# Mutating a minibinder against acyl-CoA-binding domain-containing protein 2

Target, acyl-CoA-binding domain-containing protein 2 from an unclassified Coemansia: MENTELQNQFKTATEQVEEVPKKLTQEEQLKLQDQFETAAKQVQELPKKPTNDEKLKLYGLYKQANSGDVDTEKPGMFEFEKKAKWDAWNNIKGQSKDDAKTKYIALVKELQAKYAE

Starting binder: SEELSEEEREEKKEEIRQMMDSFMEQQIAEDAKEAEEEEGMGGFWADFAVQFYEENKEEIKRAFDAAIEEALSQ

Predicted starting complex, target first:
């Protein structure tokens, strides 16, 4: 009896954790937006320039956070730089705007730590 | 003509390559200007196109050379 009841309580708790929370509250969304805007300013003040891969990752996350999934056509055959930027955005297609903001903030903090003198 | 000597083909390829280099320089400058104007990514993006070209220039050169050879073979 106790073993079965404990197993049922564990299943119920696990299911509740997986369902909660799927979306941010309004207050959490406003805080996330403020943190995202702060990170966007901080990235311009990094003491060292990021690598191209890091810049492309920041670009893709920034576009996803503001605009959602890529909605422009793939750049032309010889537009190599534009294609790299488009690919960085397209590669994270399907991420929510809030997930992209969270990842952008985390990446900026990572870069701040990496490039701190 | 399509039956150019190897010397004539090489000269033609070099001319086309120079035009493509000029096109790439314009694209780099435009990308840098657009990056400076784009929201919170502006200033630190100014050298992205230059860095990208530097890191990928052999692959880009091969892509151009292949396209030129295909065009001259027709």
């Amino acid at each position: 009896m106790e073993n079965t009841e404990l197993q049922n309580q564990f299943k119920t708790a696990t299911e509740q954790v997986e369902e909660v929370p799927k979306k941010l509250t309004q207050e959490e969304q406003l805080k996330l937006q403020d943190q995202f805007e702060t990170a966007a300013k901080q990235v311009q003040e990094l003491p060292k320039k990021p690598t191209n891969d890091e810049k492309l990752k920041l670009y893709g996350l920034y576009k996803q956070a503001n605009s959602g999934d890529v909605d422009t056509e793939k750049p032309g055959m010889f537009e190599f730089e534009k294609k790299a930027k488009w690919d960085a955005w397209n590669n994270i297609k399907g991420q929510s705007k809030d997930d992209a903001k969270t990842k952008y903030i985390a990446l900026v903090k990572e870069l701040q730590a990496k490039y701190a003198e | 003509s399509e039956e150019l000597s190897e010397e004539e083909r090489e000269e033609k390829k070099e001319e086309i390559r120079q035009m493509m280099d000029s096109f790439m320089e314009q694209q780099i400058a435009e990308d840098a200007k657009e990056a400076e104007e784009e929201e919170g990514m502006g200033g630190f993006w100014a050298d992205f196109a230059v860095q990208f070209y530097e890191e990928n220039k052999e692959e880009i050169k091969r892509a151009f050379d292949a396209a030129i050879e295909e065009a001259l073979s027709q």

All structures and outcomes described here were computed, and none was measured in an experiment.

## Variant 1: D31E

The binder mutation D31E left predicted binding about the same, and the starting design was kept. In the binder's first helix, D31 had rested against target K82, close to the like-charged E81. The longer glutamate formed a salt bridge with target K85 but also lay against E81, so attraction and repulsion may have cancelled.

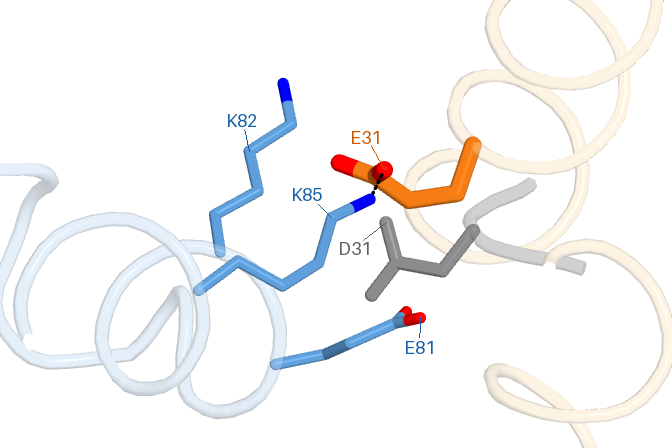
D31E beside target E81, K82 and K85, with the old side chain in gray, the new one in orange and target residues in blue. Dashes in these pictures mark polar contacts in a single prediction; only those that persist from model to model count as bonds in the text.

## Variant 2: F64E

F64E was predicted to improve binding greatly and became the best design so far. F64, in the binder's second helix, had packed against target F78 and F80, whereas the glutamate made no lasting contact. Binder M19 and M20 now reached F78 and Q27 reached E79, although binder F44 and D47 lost packing against L58 and K49, respectively. Removing the ring may have let the first helix settle onto this hydrophobic target loop.

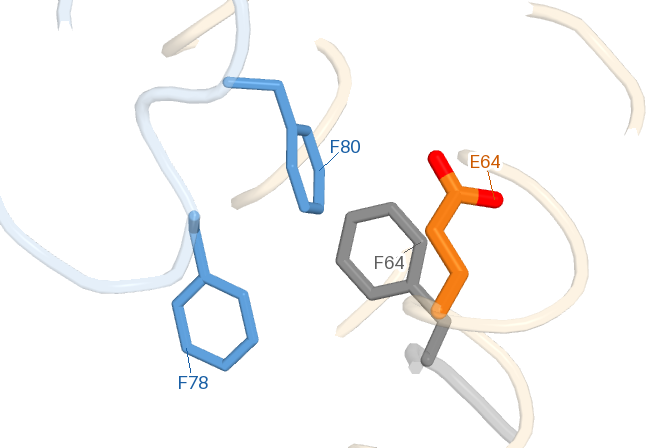
F64E with target F78 and F80.

## Variant 3: E34Y and F48P

With E34Y and F48P, predicted binding was far weaker, and no reliable binding arrangement emerged. Binder E34 had formed a salt bridge with target K85, while F48 had lain among target N52, K55, L56, E81 and K85. Tyrosine lacks the charge, and proline both removes the ring and disrupts helical hydrogen bonding. Either could have been responsible.

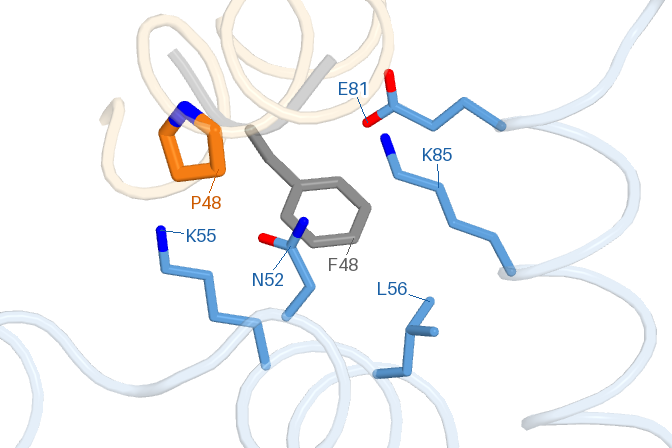
F48P amid target N52, K55, L56, E81 and K85.

## Variant 4: W45M and A49R

The pair W45M and A49R scored far below the best design so far. In the second helix, methionine kept the tryptophan's contact with target Y59 but exchanged K55 for K85. Arginine lay against target E81, as alanine had, without forming a salt bridge. Binder M19 and Q27 lost their holds on F78 and E81, respectively, so the bulky arginine may have pushed that loop region away.

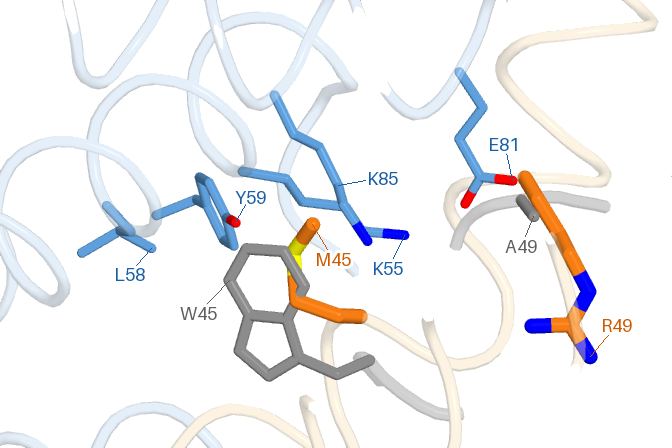
W45M and A49R near target K55, L58, Y59, E81 and K85.

## Variant 5: E39Y and Q51Y

E39Y with Q51Y was predicted to impair binding severely, leaving the binder's placement uncertain. E39, in the binder's connecting loop, had made a backbone hydrogen bond to target Q44, and Q51 had hydrogen-bonded to target N52 and K55. A rigid tyrosine may fit poorly where a flexible amide served, but the two mutations could not be judged separately.

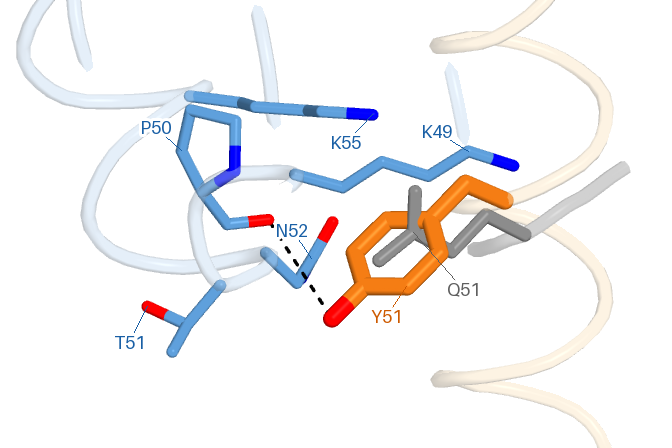
Q51Y with target K49, P50, T51, N52 and K55.

## Variant 6: F48A and I60L

Predicted binding was much weaker with F48A and I60L, and no dependable complex was obtained. Alanine removed the binder ring that had bridged target N52, K55 and L56 on one side and E81 and K85 on the other. Leucine reshaped a side chain that had touched target F80. Losing the ring seemed the likelier cause, although it was not tested alone.

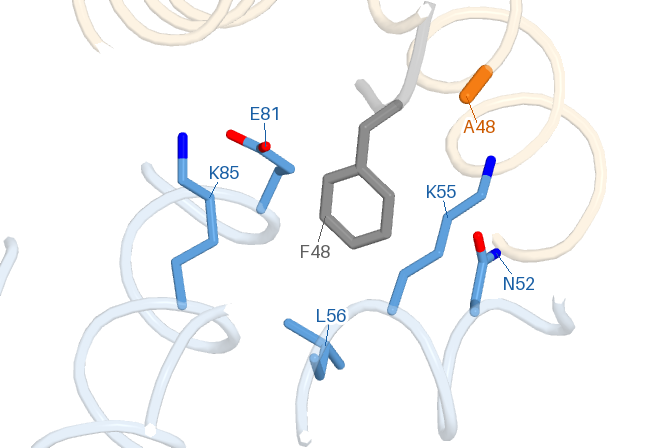
F48A, with the variant laid onto the earlier design's pose, among target N52, K55, L56, E81 and K85.

## Variant 7: M41N

M41N scored far below the best design so far and gave no trustworthy docked structure. From the binder's loop, M41 had packed against target Y59 and Y62. Methionine's long, nonpolar side chain can mould itself to aromatic rings, while asparagine is short and polar. This single mutation suggested that the tyrosines needed a hydrophobic partner.

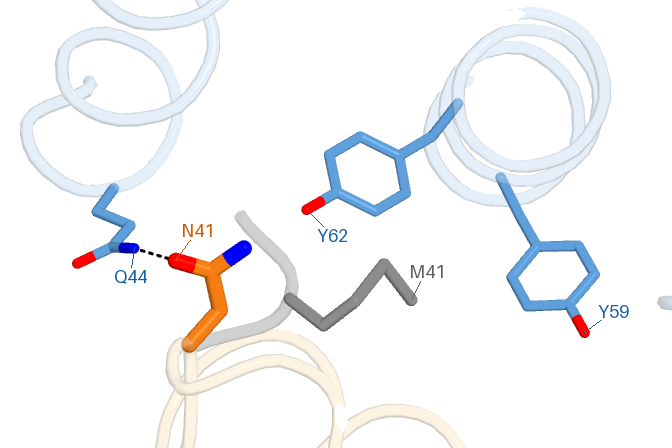
M41N near target Q44, Y59 and Y62.

## Variant 8: F23Q

F23Q was predicted to impair binding. In the first helix, binder F23 had leaned on target F78 and E79, but glutamine only grazed F78. A polar amide probably covered that ring poorly, and renewed contact between binder F44 and target L58 did not compensate.

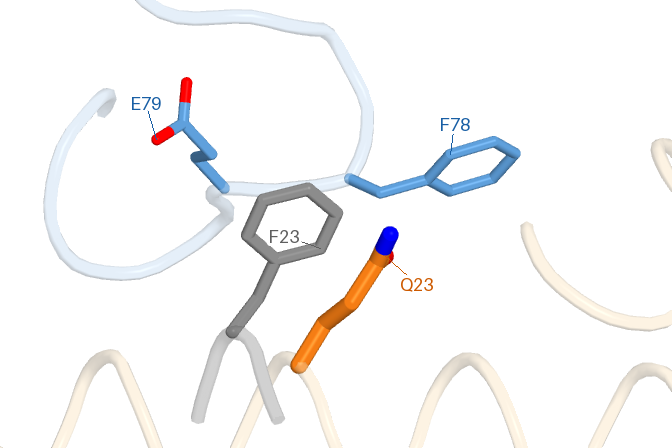
F23Q beside target F78 and E79.

## Variant 9: F23I and Y53F

Predicted binding was stronger with F23I and Y53F, and both were carried forward. Isoleucine preserved the packing against target F78 and E79, suggesting that position 23 needed nonpolar surface but not a ring. Binder F53 kept the tyrosine's contact with target E81 and gave up F80, which binder M20 now reached. Binder G43 and F44 also engaged target Q44, while Q27 and Q51 each loosened. Neither mutation could be credited alone.

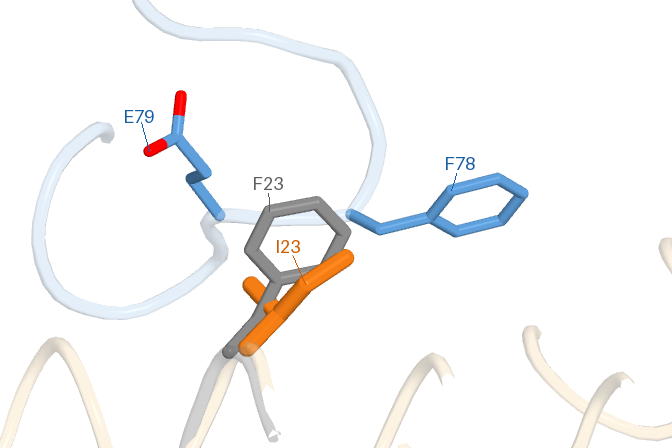
F23I against target F78 and E79.

## Variant 10: E39W and A49S

E39W and A49S together were predicted to impair binding greatly, despite new contacts. Binder E39 had only brushed target Q44, whereas tryptophan packed against Y62. Serine hydrogen-bonded to target E81, where alanine had simply packed. However, binder M20 lost target F80 and G43 lost its backbone hydrogen bond to Q44, which may have outweighed the gains.

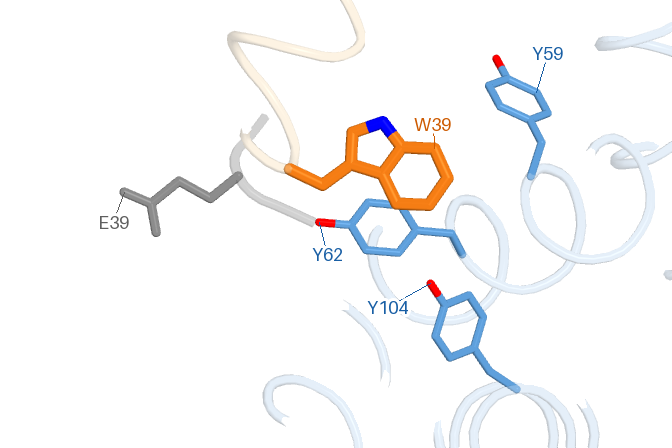
E39W with target Y59, Y62 and Y104.

## Variant 11: G43S

G43S scored level with the best design so far and was not kept. Near the start of the second helix, glycine had made a backbone hydrogen bond to target Q44, which serine hardly reached. Binder W45 gained contact with target L58, so the bond was either minor or offset by this packing.

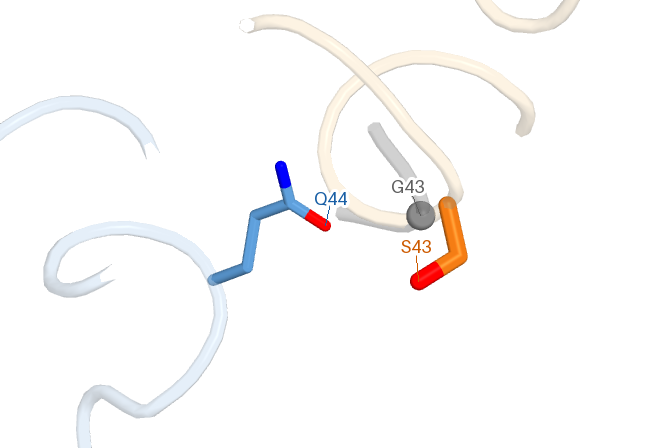
G43S next to target Q44.

## Variant 12: E39M and G40A

Predicted binding became far weaker with E39M and G40A. Both binder loop residues had touched the target only lightly. Now both made backbone hydrogen bonds to target Q44, and the alanine packed against Y62, while binder G43 lost its bond to Q44. These contacts did not explain the decline. The loop may have needed a backbone shape that glycine adopts more easily.

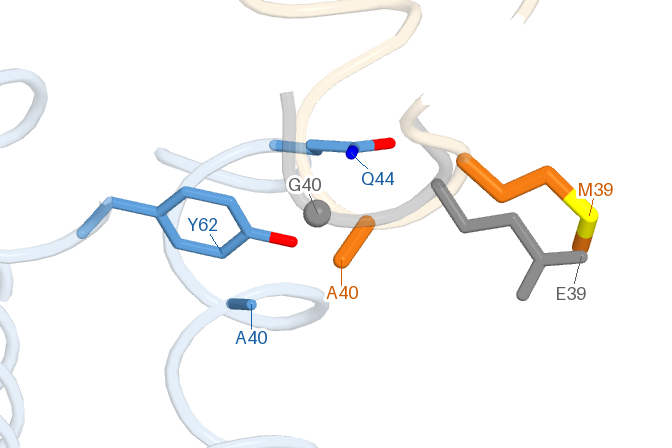
G40A and E39M near target A40, Q44 and Y62.

## Variant 13: Q27L and Q51S

The variant carrying Q27L and Q51S scored far below the best design so far. Binder Q27 had hydrogen-bonded to the backbone of target E81 and K82, which leucine's side chain cannot do, and L27 merely skimmed E79. The short serine kept Q51's hydrogen bond to target N52 but lost K55. Despite gains elsewhere, binder M19, M20 and I23 also lost packing on F78 or F80, suggesting that Q27 had helped position the first helix.

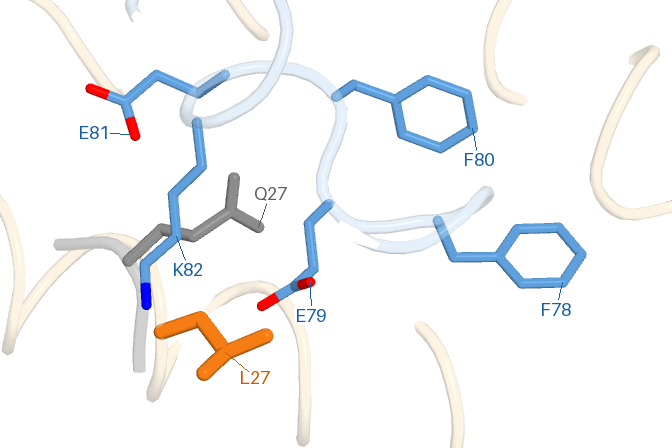
Q27L along target F78, E79, F80, E81 and K82.

## Variant 14: F44L and A49P

F44L with A49P was predicted to impair binding drastically, and the binder found no convincing position. Binder F44 had packed against target V43, Q44 and K55, and A49 against E81. Leucine retains hydrophobic character, whereas proline tends to kink a helix, making A49P the more plausible cause.

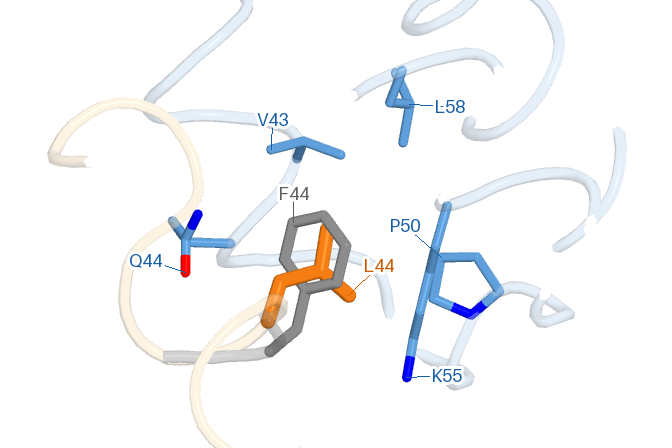
F44L with target V43, Q44, P50, K55 and L58.

## Variant 15: E39M and A67G

Predicted binding was weaker with E39M and A67G. Binder position 39 traded a faint contact with target Q44 for a faint one with Y62. Glycine removed the methyl group that had touched target F78 and may have loosened the second helix. Binder E64 reached target F80, but M20 lost it, and G43 lost its bond to Q44.

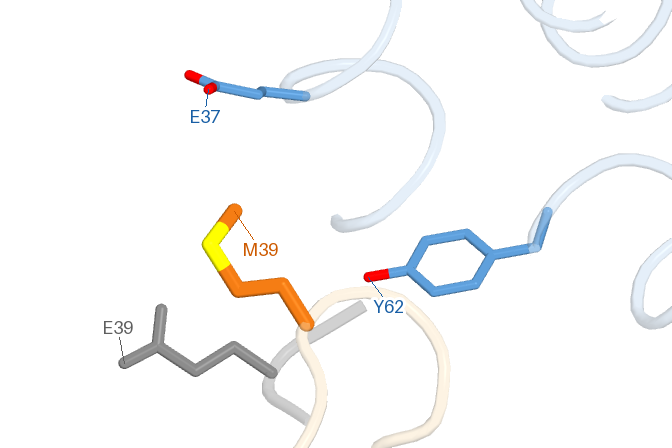
E39M near target E37 and Y62.

## Variant 16: M20F and D31N

M20F and D31N were predicted to improve binding, and both entered the best design so far. Like methionine, binder F20 packed against target F78 and F80, but it offered them an aromatic face. N31 replaced a salt bridge to target K85 with a hydrogen bond and removed the negative charge beside E81. Either change could have helped. Binder Q27 and E34 gained hydrogen bonds to the target's F80 backbone and Y59, respectively, while the G43 and A67 contacts lapsed.

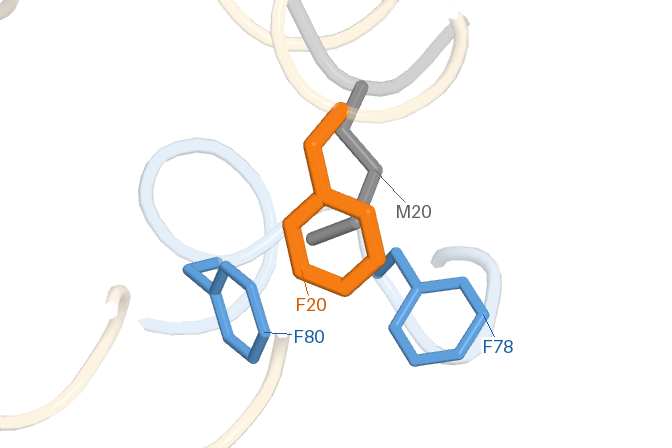
M20F against target F78 and F80.

## Variant 17: E6P and F44L

E6P with F44L left predicted binding essentially unchanged, and neither was retained. Binder position 6 made no persistent target contact before or after. L44 kept target V43 and K55 and added P50, but lost Q44, L58 and a backbone hydrogen bond to K55. Leucine thus appeared tolerable, pointing further to A49P in variant 14.

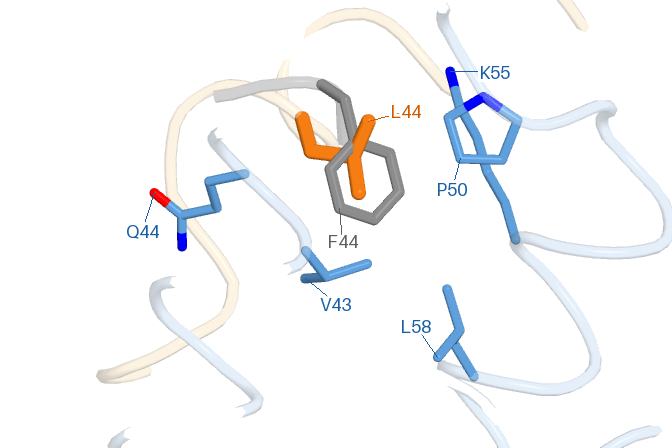
F44L among target V43, Q44, P50, K55 and L58.

## Variant 18: D47N

D47N made no appreciable difference to predicted binding and was set aside. Binder D47 had formed salt bridges with target K49 and K55, while the neutral asparagine held no stable contact. Such bridges may contribute little when water competes for the charges.

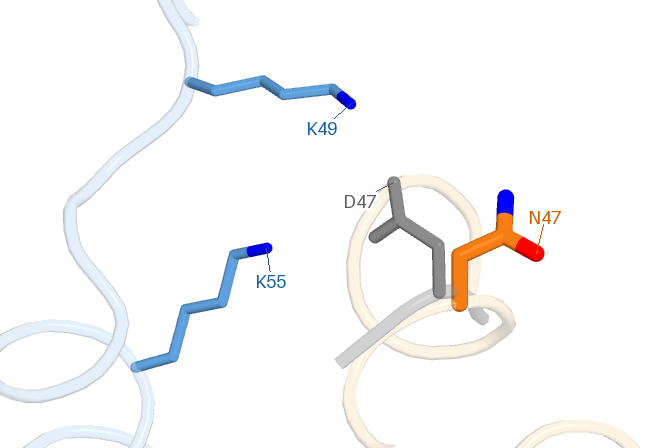
D47N near target K49 and K55.

## Variant 19: F44L and W45M

F44L with W45M scored above the best design so far, and both were kept. Binder L44 packed against target P50, K55 and L58, giving up V43, Q44 and the backbone bond to K55. M45 retained target K55 and Y59 but released K85. Two smaller hydrophobic side chains may have fitted together better than two rings. The result also cast suspicion on A49R in variant 4, although the surrounding sequence had since changed.

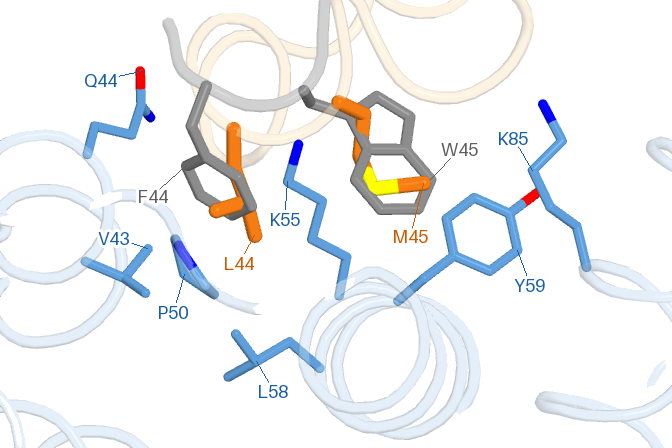
F44L and W45M with target V43, Q44, P50, K55, L58, Y59 and K85.

## The final design

Variant 19 was the best overall, combining M20F, F23I, D31N, F44L, W45M, Y53F and F64E. It scored far above the starting design, and its interface was predicted with confidence.

Final binder: SEELSEEEREEKKEEIRQMFDSIMEQQIAENAKEAEEEEGMGGLMADFAVQFFEENKEEIKRAEDAAIEEALSQ

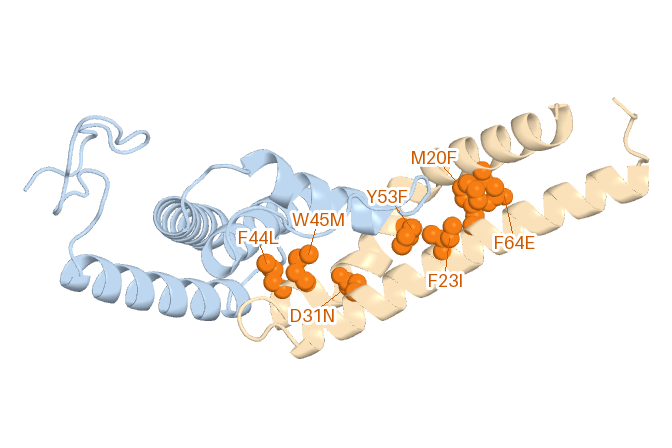
The final complex, with the target in pale blue, the binder in pale orange and side chains that differ from the start as orange spheres.

## What this target wants from a binder

The predictions favored hydrophobic cover for two target regions. The F78 and F80 rings were met by binder M19, F20, I23, F52, I60 and A63, with glutamate much preferred to phenylalanine at position 64. The surface around target K55, L58, Y59 and Y62 took M41, L44 and M45. Between these regions, F48 spanned target L56 and K85.

The best-scoring polar arrangement placed binder Q27 against the backbone of target residues 80 to 82, a neutral N31 and an acidic E34 near target K85, and Q51 at target K55. The charge on binder D47 appeared dispensable.

The predictions argued against polar amides at binder positions 23 and 41. They also disfavored proline within the second helix and replacing Q27, E39, G40, F48, A49 or Q51, although that evidence came entirely from paired mutations.